A minibinder against elongation factor 1-beta

The binder covers a patch of beta strands on elongation factor 1-beta from Thermoprotei. The patch combines nonpolar side chains, a tyrosine and several charged residues, and takes in both ends of the target chain.

Target sequence: MAQVAVVVKILPEDVETPLNELKARIEQSLPQGYQVKASDEEPIAFGLKALRLLITMPEETEGGTEPLENLLTSIPGISQVEVEAVYRLP

Starting binder, a helical design of 72 residues: SEEKYWKIVERLADKVKEAMKKRGVPFTEVALYIAGLQVLNRLPGLDLENMEEHEDEVDEAIDELIDEVERQ

Predicted structure:
Amino acid sequence: MAQVAVVVKILPEDVETPLNELKARIEQSLPQGYQVKASDEEPIAFGLKALRLLITMPEETEGGTEPLENLLTSIPGISQVEVEAVYRLP
Amino acid sequence: SEEKYWKIVERLADKVKEAMKKRGVPFTEVALYIAGLQVLNRLPGLDLENMEEHEDEVDEAIDELIDEVERQ
Repeated sequence: MAQVAVVVKILPEDVETPLNELKARIEQSLPQGYQVKASDEEPIAFGLKALRLLITMPEETEGGTEPLENLLTSIPGISQVEVEAVYRLP
Repeated sequence: SEEKYWKIVERLADKVKEAMKKRGVPFTEVALYIAGLQVLNRLPGLDLENMEEHEDEVDEAIDELIDEVERQ
């Protein structure tokens, strides 16, 4: 099955939630066929950090990345979700 | 297969990581995986069994990608 790799930037709601805890919530919420392949943290300002994830999903997903964005936005602790890039895999 | 493809990407990401360490270029985990994807896109016939025989091509592609990163 063809896949895409999606780079998402996740802004937490507050500085109190550890990003590793937020990552665990995301991994637990992802449907079958979705996987986190890589992650890192990006400093934004004044102690606030964004969580960046490389997530793979089926290429032929109805609505593209929109269902993933909606899912992530619904997870407690997430303020904002931004898709930074999409890579088609062969 | 999907699983085989990602094993190739992971191997390439490891090679990019080692090249960046040798050259003193900072990296993040997401950036390494993206670089691995980009090397594979430049060398689409690459797989785990033939990577050694294409080592020069892989090394050249990796160095070119790192050069591009340093120019940004």

Every structure and binding outcome here comes from computation rather than experiment. Each variant is built on the best design so far and compared with it, and all swaps are in the binder.

1. T28L replaces a loop threonine that lies against target D40 and hydrogen-bonds to it. The swap is predicted to reduce affinity. Leucine still touches D40 but has no hydroxyl, so the missing bond is the likely cost.

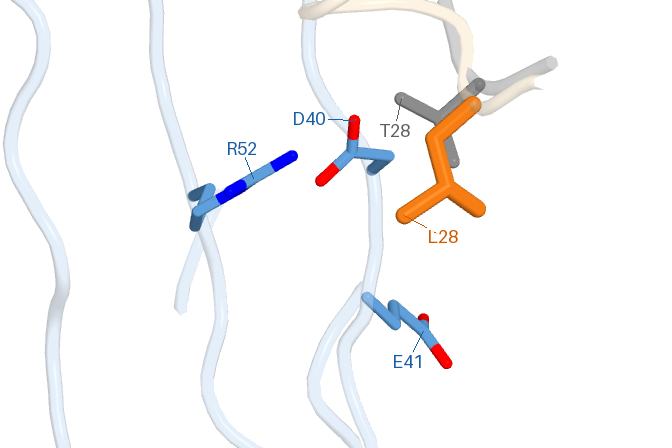
T28L near target D40, E41 and R52, with the old side chain gray, the new one orange and target residues blue. The close-ups each come from a single predicted structure, whose polar contacts are dashed; only those that persist from model to model count as bonds in the text.

2. L37P changes a helix 2 leucine resting on target Y87 and L89. It likely disfavors complex formation strongly. No reliable bound arrangement emerges, plausibly because proline both disrupts the helix and removes a nonpolar contact.

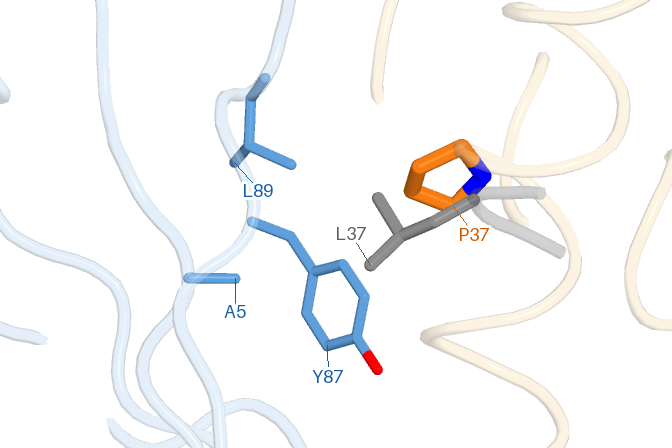
L37P with target A5, Y87 and L89.

3. V69L alters a helix 3 residue with no lasting target contact. Once it is made, the predicted interaction is essentially preserved. Leucine also stays off the interface, and the starting design is retained.

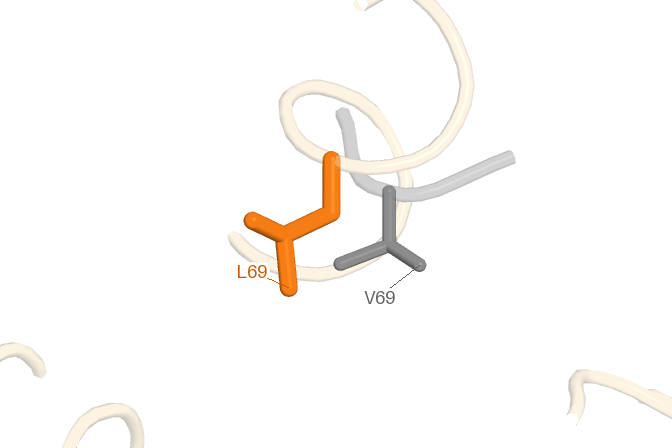
V69L, with no target residue close enough to draw.

4. E2M+Y5M+V30Y+L37I spans two helices. In helix 1, E2 touches target Q3 and Y5 covers target L89 and P90. In helix 2, V30 nestles among target V7, A38, S39, D40 and R52, its backbone bonding to D40, while L37 meets target Y87 and L89. The combination is computed to be affinity-reducing. Y30 bonds to the backbone of target L53 but gives up V7 and the D40 bond. Both methionines keep the old contacts, I37 adds target L54, and binder Q38 bonds to target Y87. The bulky ring at position 30 is a suspect, though no swap is isolated.

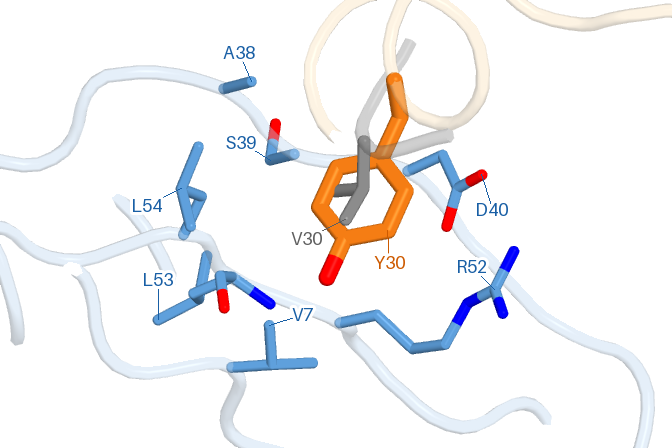
V30Y with target V7, A38, S39, D40, R52, L53 and L54.

5. L37S puts a small polar residue where leucine meets target Y87 and L89. It likely disfavors complex formation. Serine holds no stable contact, and binder Y33 and I34 slip off target L54 and V7, respectively. Position 37 appears to need enough nonpolar bulk to reach the strands.

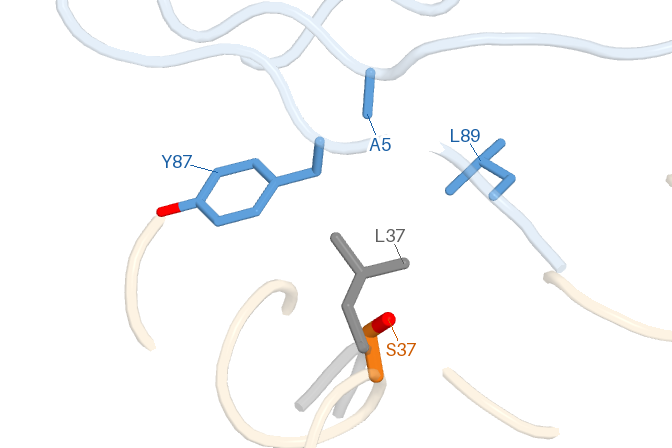
L37S with target A5, Y87 and L89.

6. I34L moves the branch point of a helix 2 side chain lying on target V7 and Y87. With this swap, the modelled interaction is undermined. Leucine keeps both partners and adds target L54, so the contacts alone do not explain the loss.

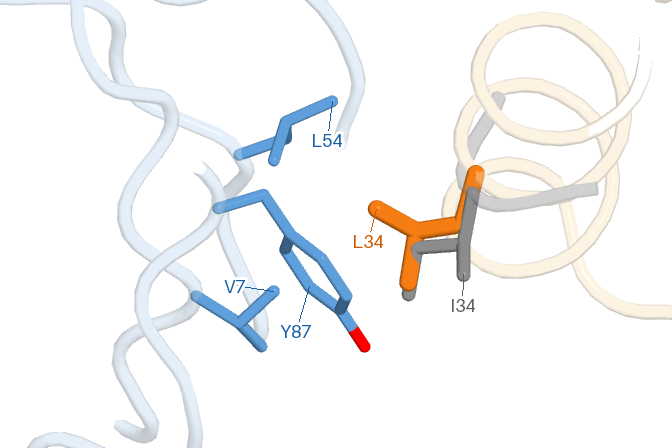
I34L with target V7, L54 and Y87.

7. I34V shortens that same isoleucine over target V7 and Y87. The change is predicted to enhance affinity and is carried forward. Valine touches only Y87, while binder L37 gains target A5 and binder Y33 leaves target L54. A smaller side chain may let the helix settle more comfortably on the strands.

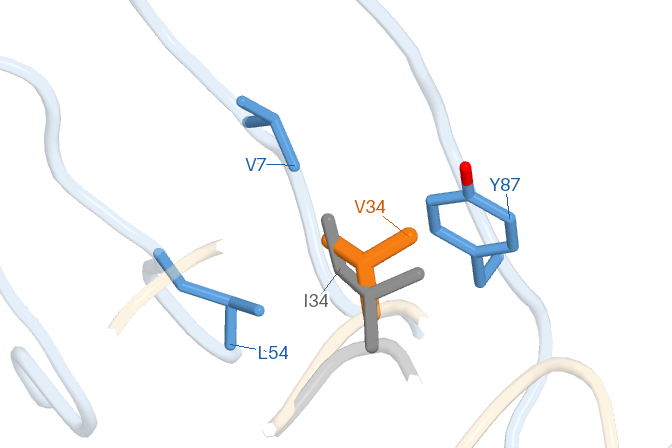
I34V with target V7, L54 and Y87.

8. V30K introduces a charge where valine sits among target V7, A38, S39, D40 and R52. It likely disfavors complex formation by a wide margin. The binder can no longer be placed with confidence. Lysine is probably too long for this site and may be repelled by target R52.

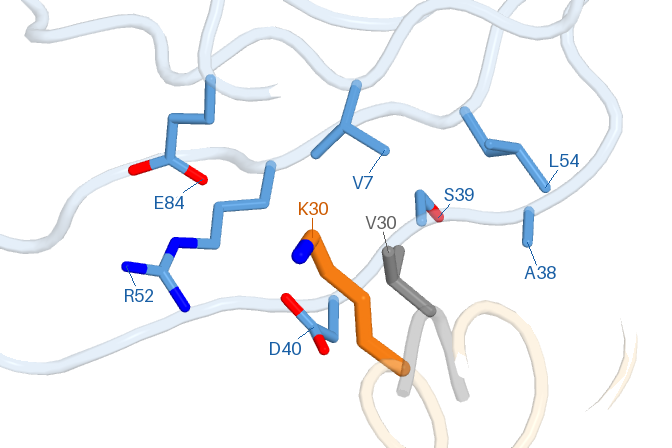
V30K with target V7, A38, S39, D40, R52, L54 and E84.

9. T28H+E29S+V34E+Q38L changes the threonine bonded to target D40 and, in helix 2, E29 on target A38 and both V34 and Q38 on target Y87. Once these are made, the predicted interaction is severely undermined. H28 only grazes D40, although the S29 backbone bonds to it. E34 forms a salt bridge with target R52 and a hydrogen bond to Y87, which L38 still touches. These new bonds may not repay burying a charge and losing the threonine bond.

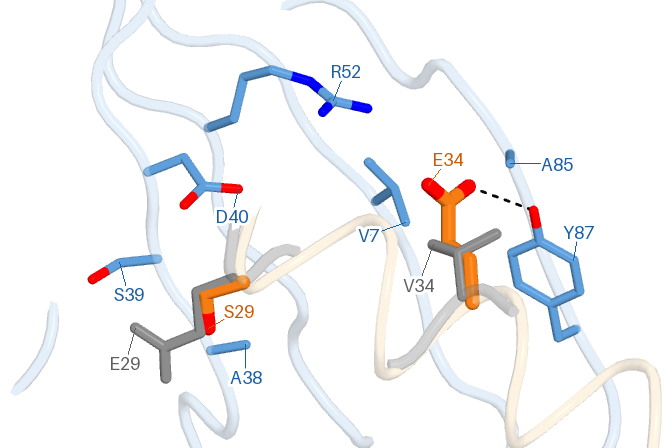
V34E and E29S with target V7, A38, D40, R52 and Y87.

10. Y5S removes a helix 1 ring that now leans only on target P90. The swap is computed to be affinity-enhancing and joins I34V in the best design so far. Serine touches target L89 and bonds to the P90 backbone, while binder L37 shifts from target L89 to L54. Less bulk, the new bond or both may suit the end of the target chain.

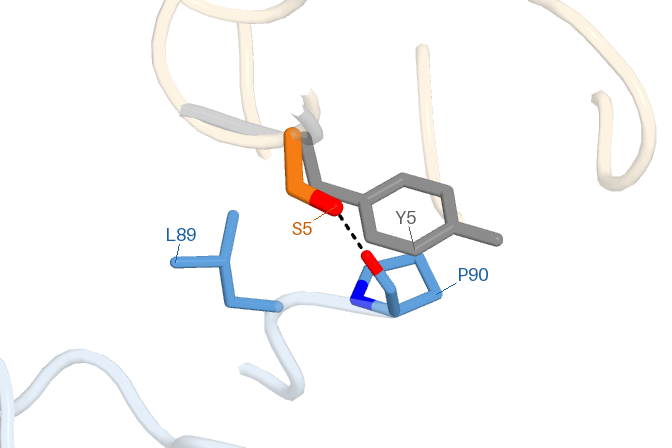
Y5S with target L89 and P90.

11. E2N+S5E+Y33F+L37I alters E2 on target Q3, S5 on target L89 and P90, helix 2 residue Y33 on target A38, and L37 on target A5, L54 and Y87. The set likely leaves complex formation about unchanged and is not kept. N2 and F33 hold their contacts, E5 loses the serine's bond, I37 moves to L89, and binder N41 gains P90. The serine's bond therefore seems dispensable, or is compensated here.

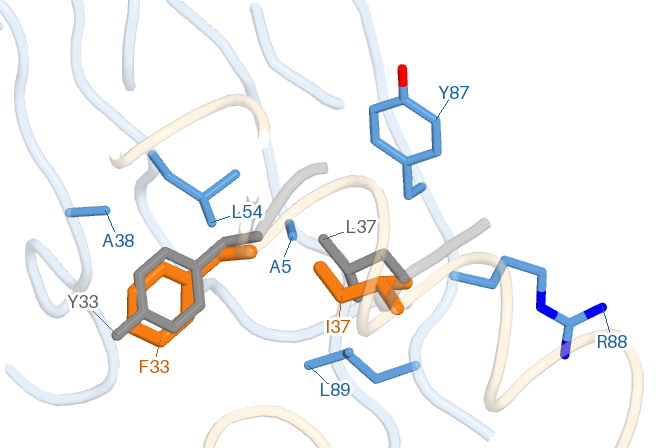
L37I and Y33F with target A5, A38, L54, Y87, R88 and L89.

12. A35I enlarges a helix 2 residue that has no regular target partner. The modelled interaction stays much as in the best design so far, and the swap is set aside. Isoleucine finds no partner either. Binder V30 loses target V7 and binder L37 loses target L54, at no evident cost.

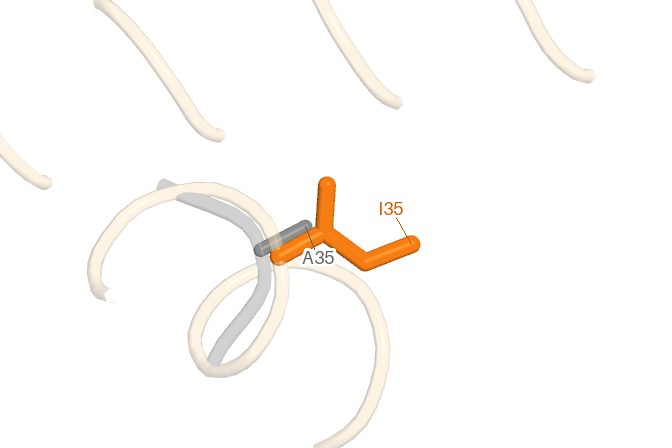
A35I, with no target residue near enough to show.

13. T28S+L37M+Q38T+N41S changes T28 on target D40, L37 on target A5, L54 and Y87, Q38 on target Y87, and helix 2 residue N41, which bonds to the backbone of target R88. The variant is predicted to lower affinity. S28 keeps the D40 bond and M37 trades L54 for target L89, but T38 hardly reaches Y87 and S41 loses contact. A looser hold around Y87 and R88 is a plausible cause.

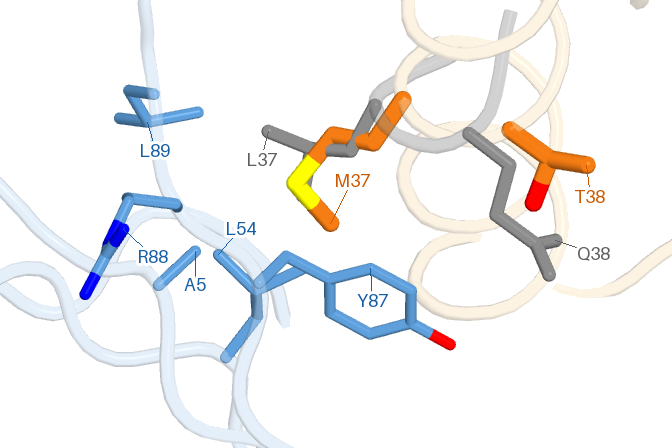
L37M and Q38T with target A5, L54, Y87, R88 and L89.

14. E2Q removes the charge from the residue lying against target Q3. It likely leaves complex formation unaffected and is not adopted. Glutamine makes the same contact, suggesting that the charge matters little.

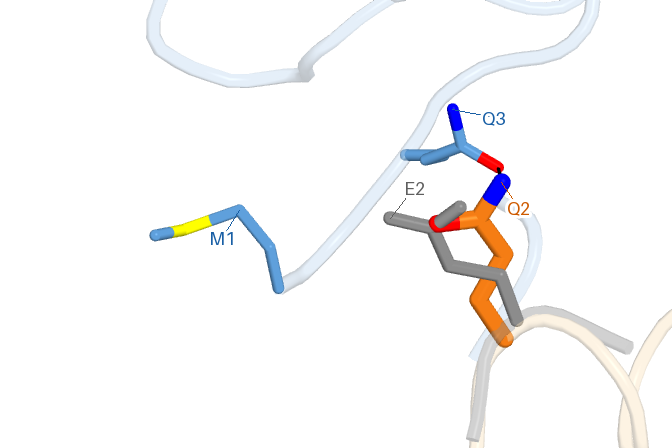
E2Q with target M1 and Q3.

15. E2S+K22R+E29R+A35I changes E2 on target Q3, E29, whose backbone now bonds to target D40, and two residues off the interface, K22 in helix 1 and A35. Once these are made, the predicted interaction is strengthened, and all four are carried forward. S2 hydrogen-bonds to Q3. R29 keeps the backbone bond, adding a salt bridge to D40 and a bond to the backbone of target S39. Reversing a negative charge beside an aspartate is an appealing explanation, but no single swap can be credited.

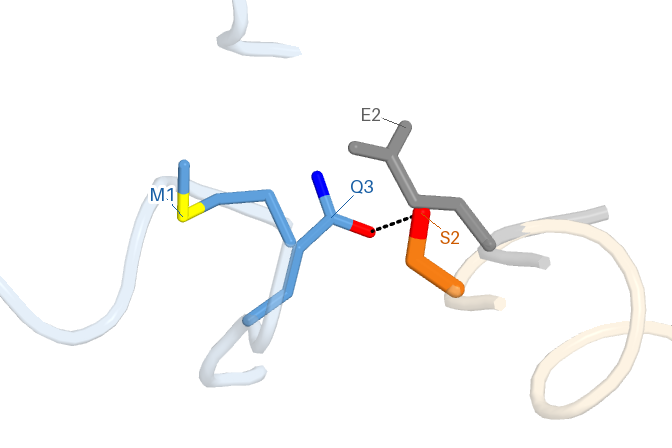
E2S with target M1 and Q3.

16. T28V+V30L+A31I+V34L alters T28 and V30, both bonded to target D40, their helix 2 neighbor A31, which brushes it, and V34 on target Y87. The computed result is a large drop in affinity. Both bonds disappear, L30 loses target V7 and S39, I31 makes no lasting contact, and L34 only skims the surface. Added bulk probably pushes the helix away, compounding the loss of the hydroxyl.

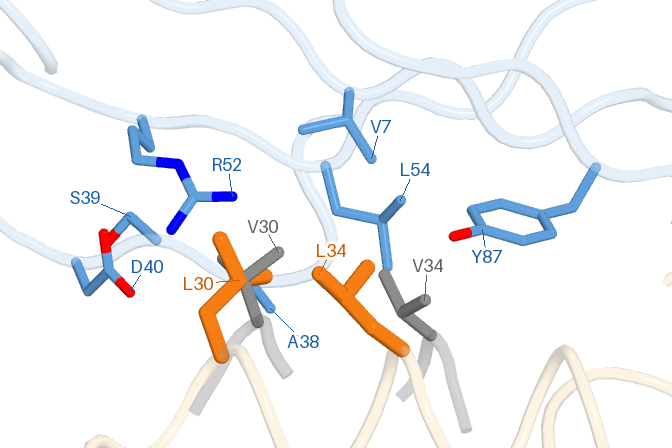
V30L and V34L with target V7, A38, S39, D40, R52, L54 and Y87.

17. W6F+V30W+V34I+N41Y changes helix 1 residue W6 on target K37, L54 and L89, V30 beside target D40, V34 on target Y87, and N41 at target R88. It likely disfavors complex formation strongly. F6 keeps the tryptophan's partners and Y41 still bonds to the R88 backbone, but I34 makes only glancing contact. W30 spreads onto target L53 and L54, while both it and binder T28 lose their D40 bonds. The large ring may pry the adjoining loop away.

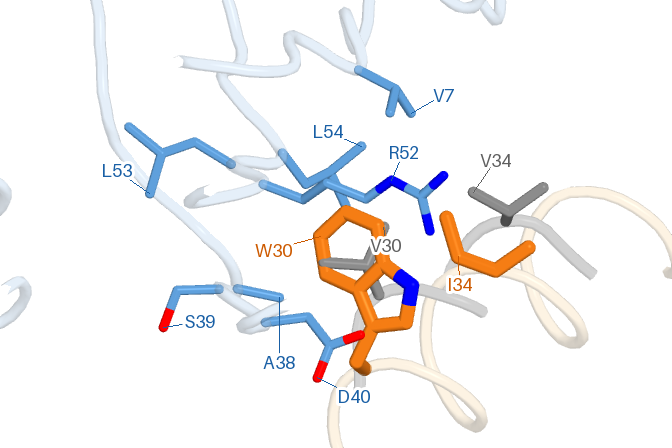
V30W and V34I with target V7, A38, S39, D40, R52, L53 and L54.

18. L40W enlarges a helix 2 residue touching target P90. With the swap made, the predicted interaction is roughly preserved, and leucine stays. Tryptophan adds target L89, and binder N41 and P44 reach P90, but binder S2 leaves target Q3 and binder S5 leaves L89. Gains and losses may cancel.

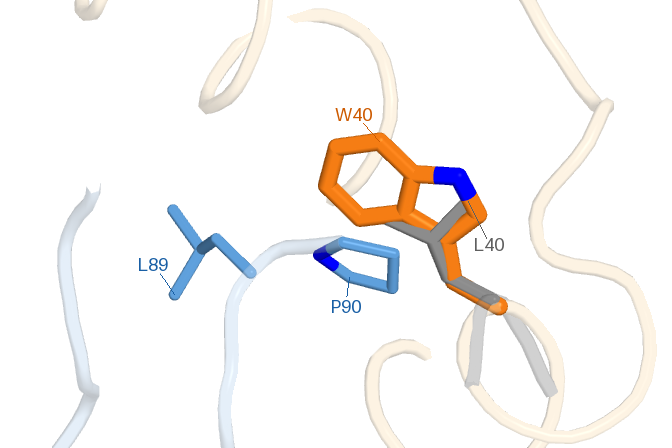
L40W with target L89 and P90.

19. S5I+W6V+T28F+N41Y replaces S5 at target L89 and P90, W6 on target K37, L54 and L89, T28 at target D40, and N41 at target R88. The variant is predicted to reduce affinity sharply. V6 retains only K37, I5 and F28 touch their partners without hydrogen bonds, and Y41 keeps the R88 bond. Binder V30 also stops resting against target S39 and D40. Lost nonpolar cover and lost polar anchoring probably both contribute.

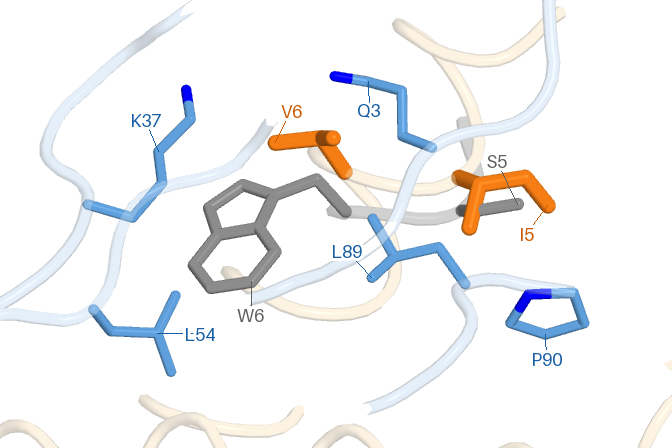
W6V and S5I with target Q3, K37, L54, L89 and P90.

The best design overall is variant 15, which carries E2S+Y5S+K22R+E29R+I34V+A35I. It is predicted to bind far better than the start, and its interface is modelled with confidence.

Final sequence: SSEKSWKIVERLADKVKEAMKRRGVPFTRVALYVIGLQVLNRLPGLDLENMEEHEDEVDEAIDELIDEVERQ

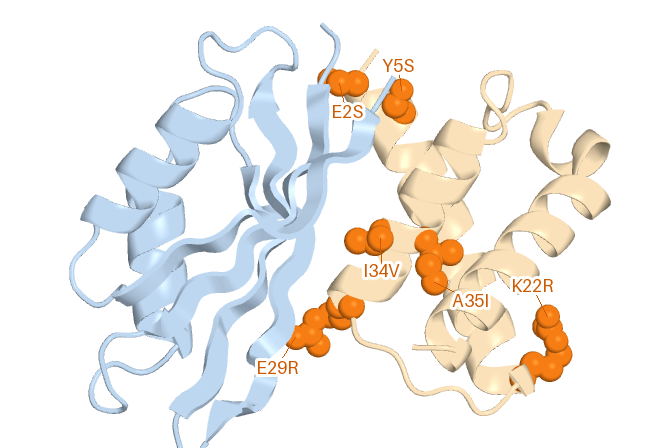
The final complex, with the target pale blue, the binder pale orange and side chains that differ from the start as orange spheres.

The predictions favor a polar grip on target D40 beside closely fitted nonpolar packing. The grip uses a hydroxyl at binder position 28 and the backbone at 29 and 30, with arginine at 29 supported only as part of a combination. The packing is best served by valine at binder positions 30 and 34 and a leucine-sized nonpolar residue at 37, probably flanked by aromatic rings at 6 and 33. Toward target Y87 through P90, the models prefer serine to tyrosine at binder position 5 and, less certainly, keeping binder Q38 and N41. Binder positions 2, 35, 40 and 69 tolerate the single swaps tried.

The predictions argue against proline or serine at binder position 37, lysine at 30, leucine at 34 and a nonpolar residue at 28. Combined swaps also caution against bulk at 30, charge at 34 and a small residue at 6. On this surface, a side chain that touches more of the target does not necessarily improve predicted binding.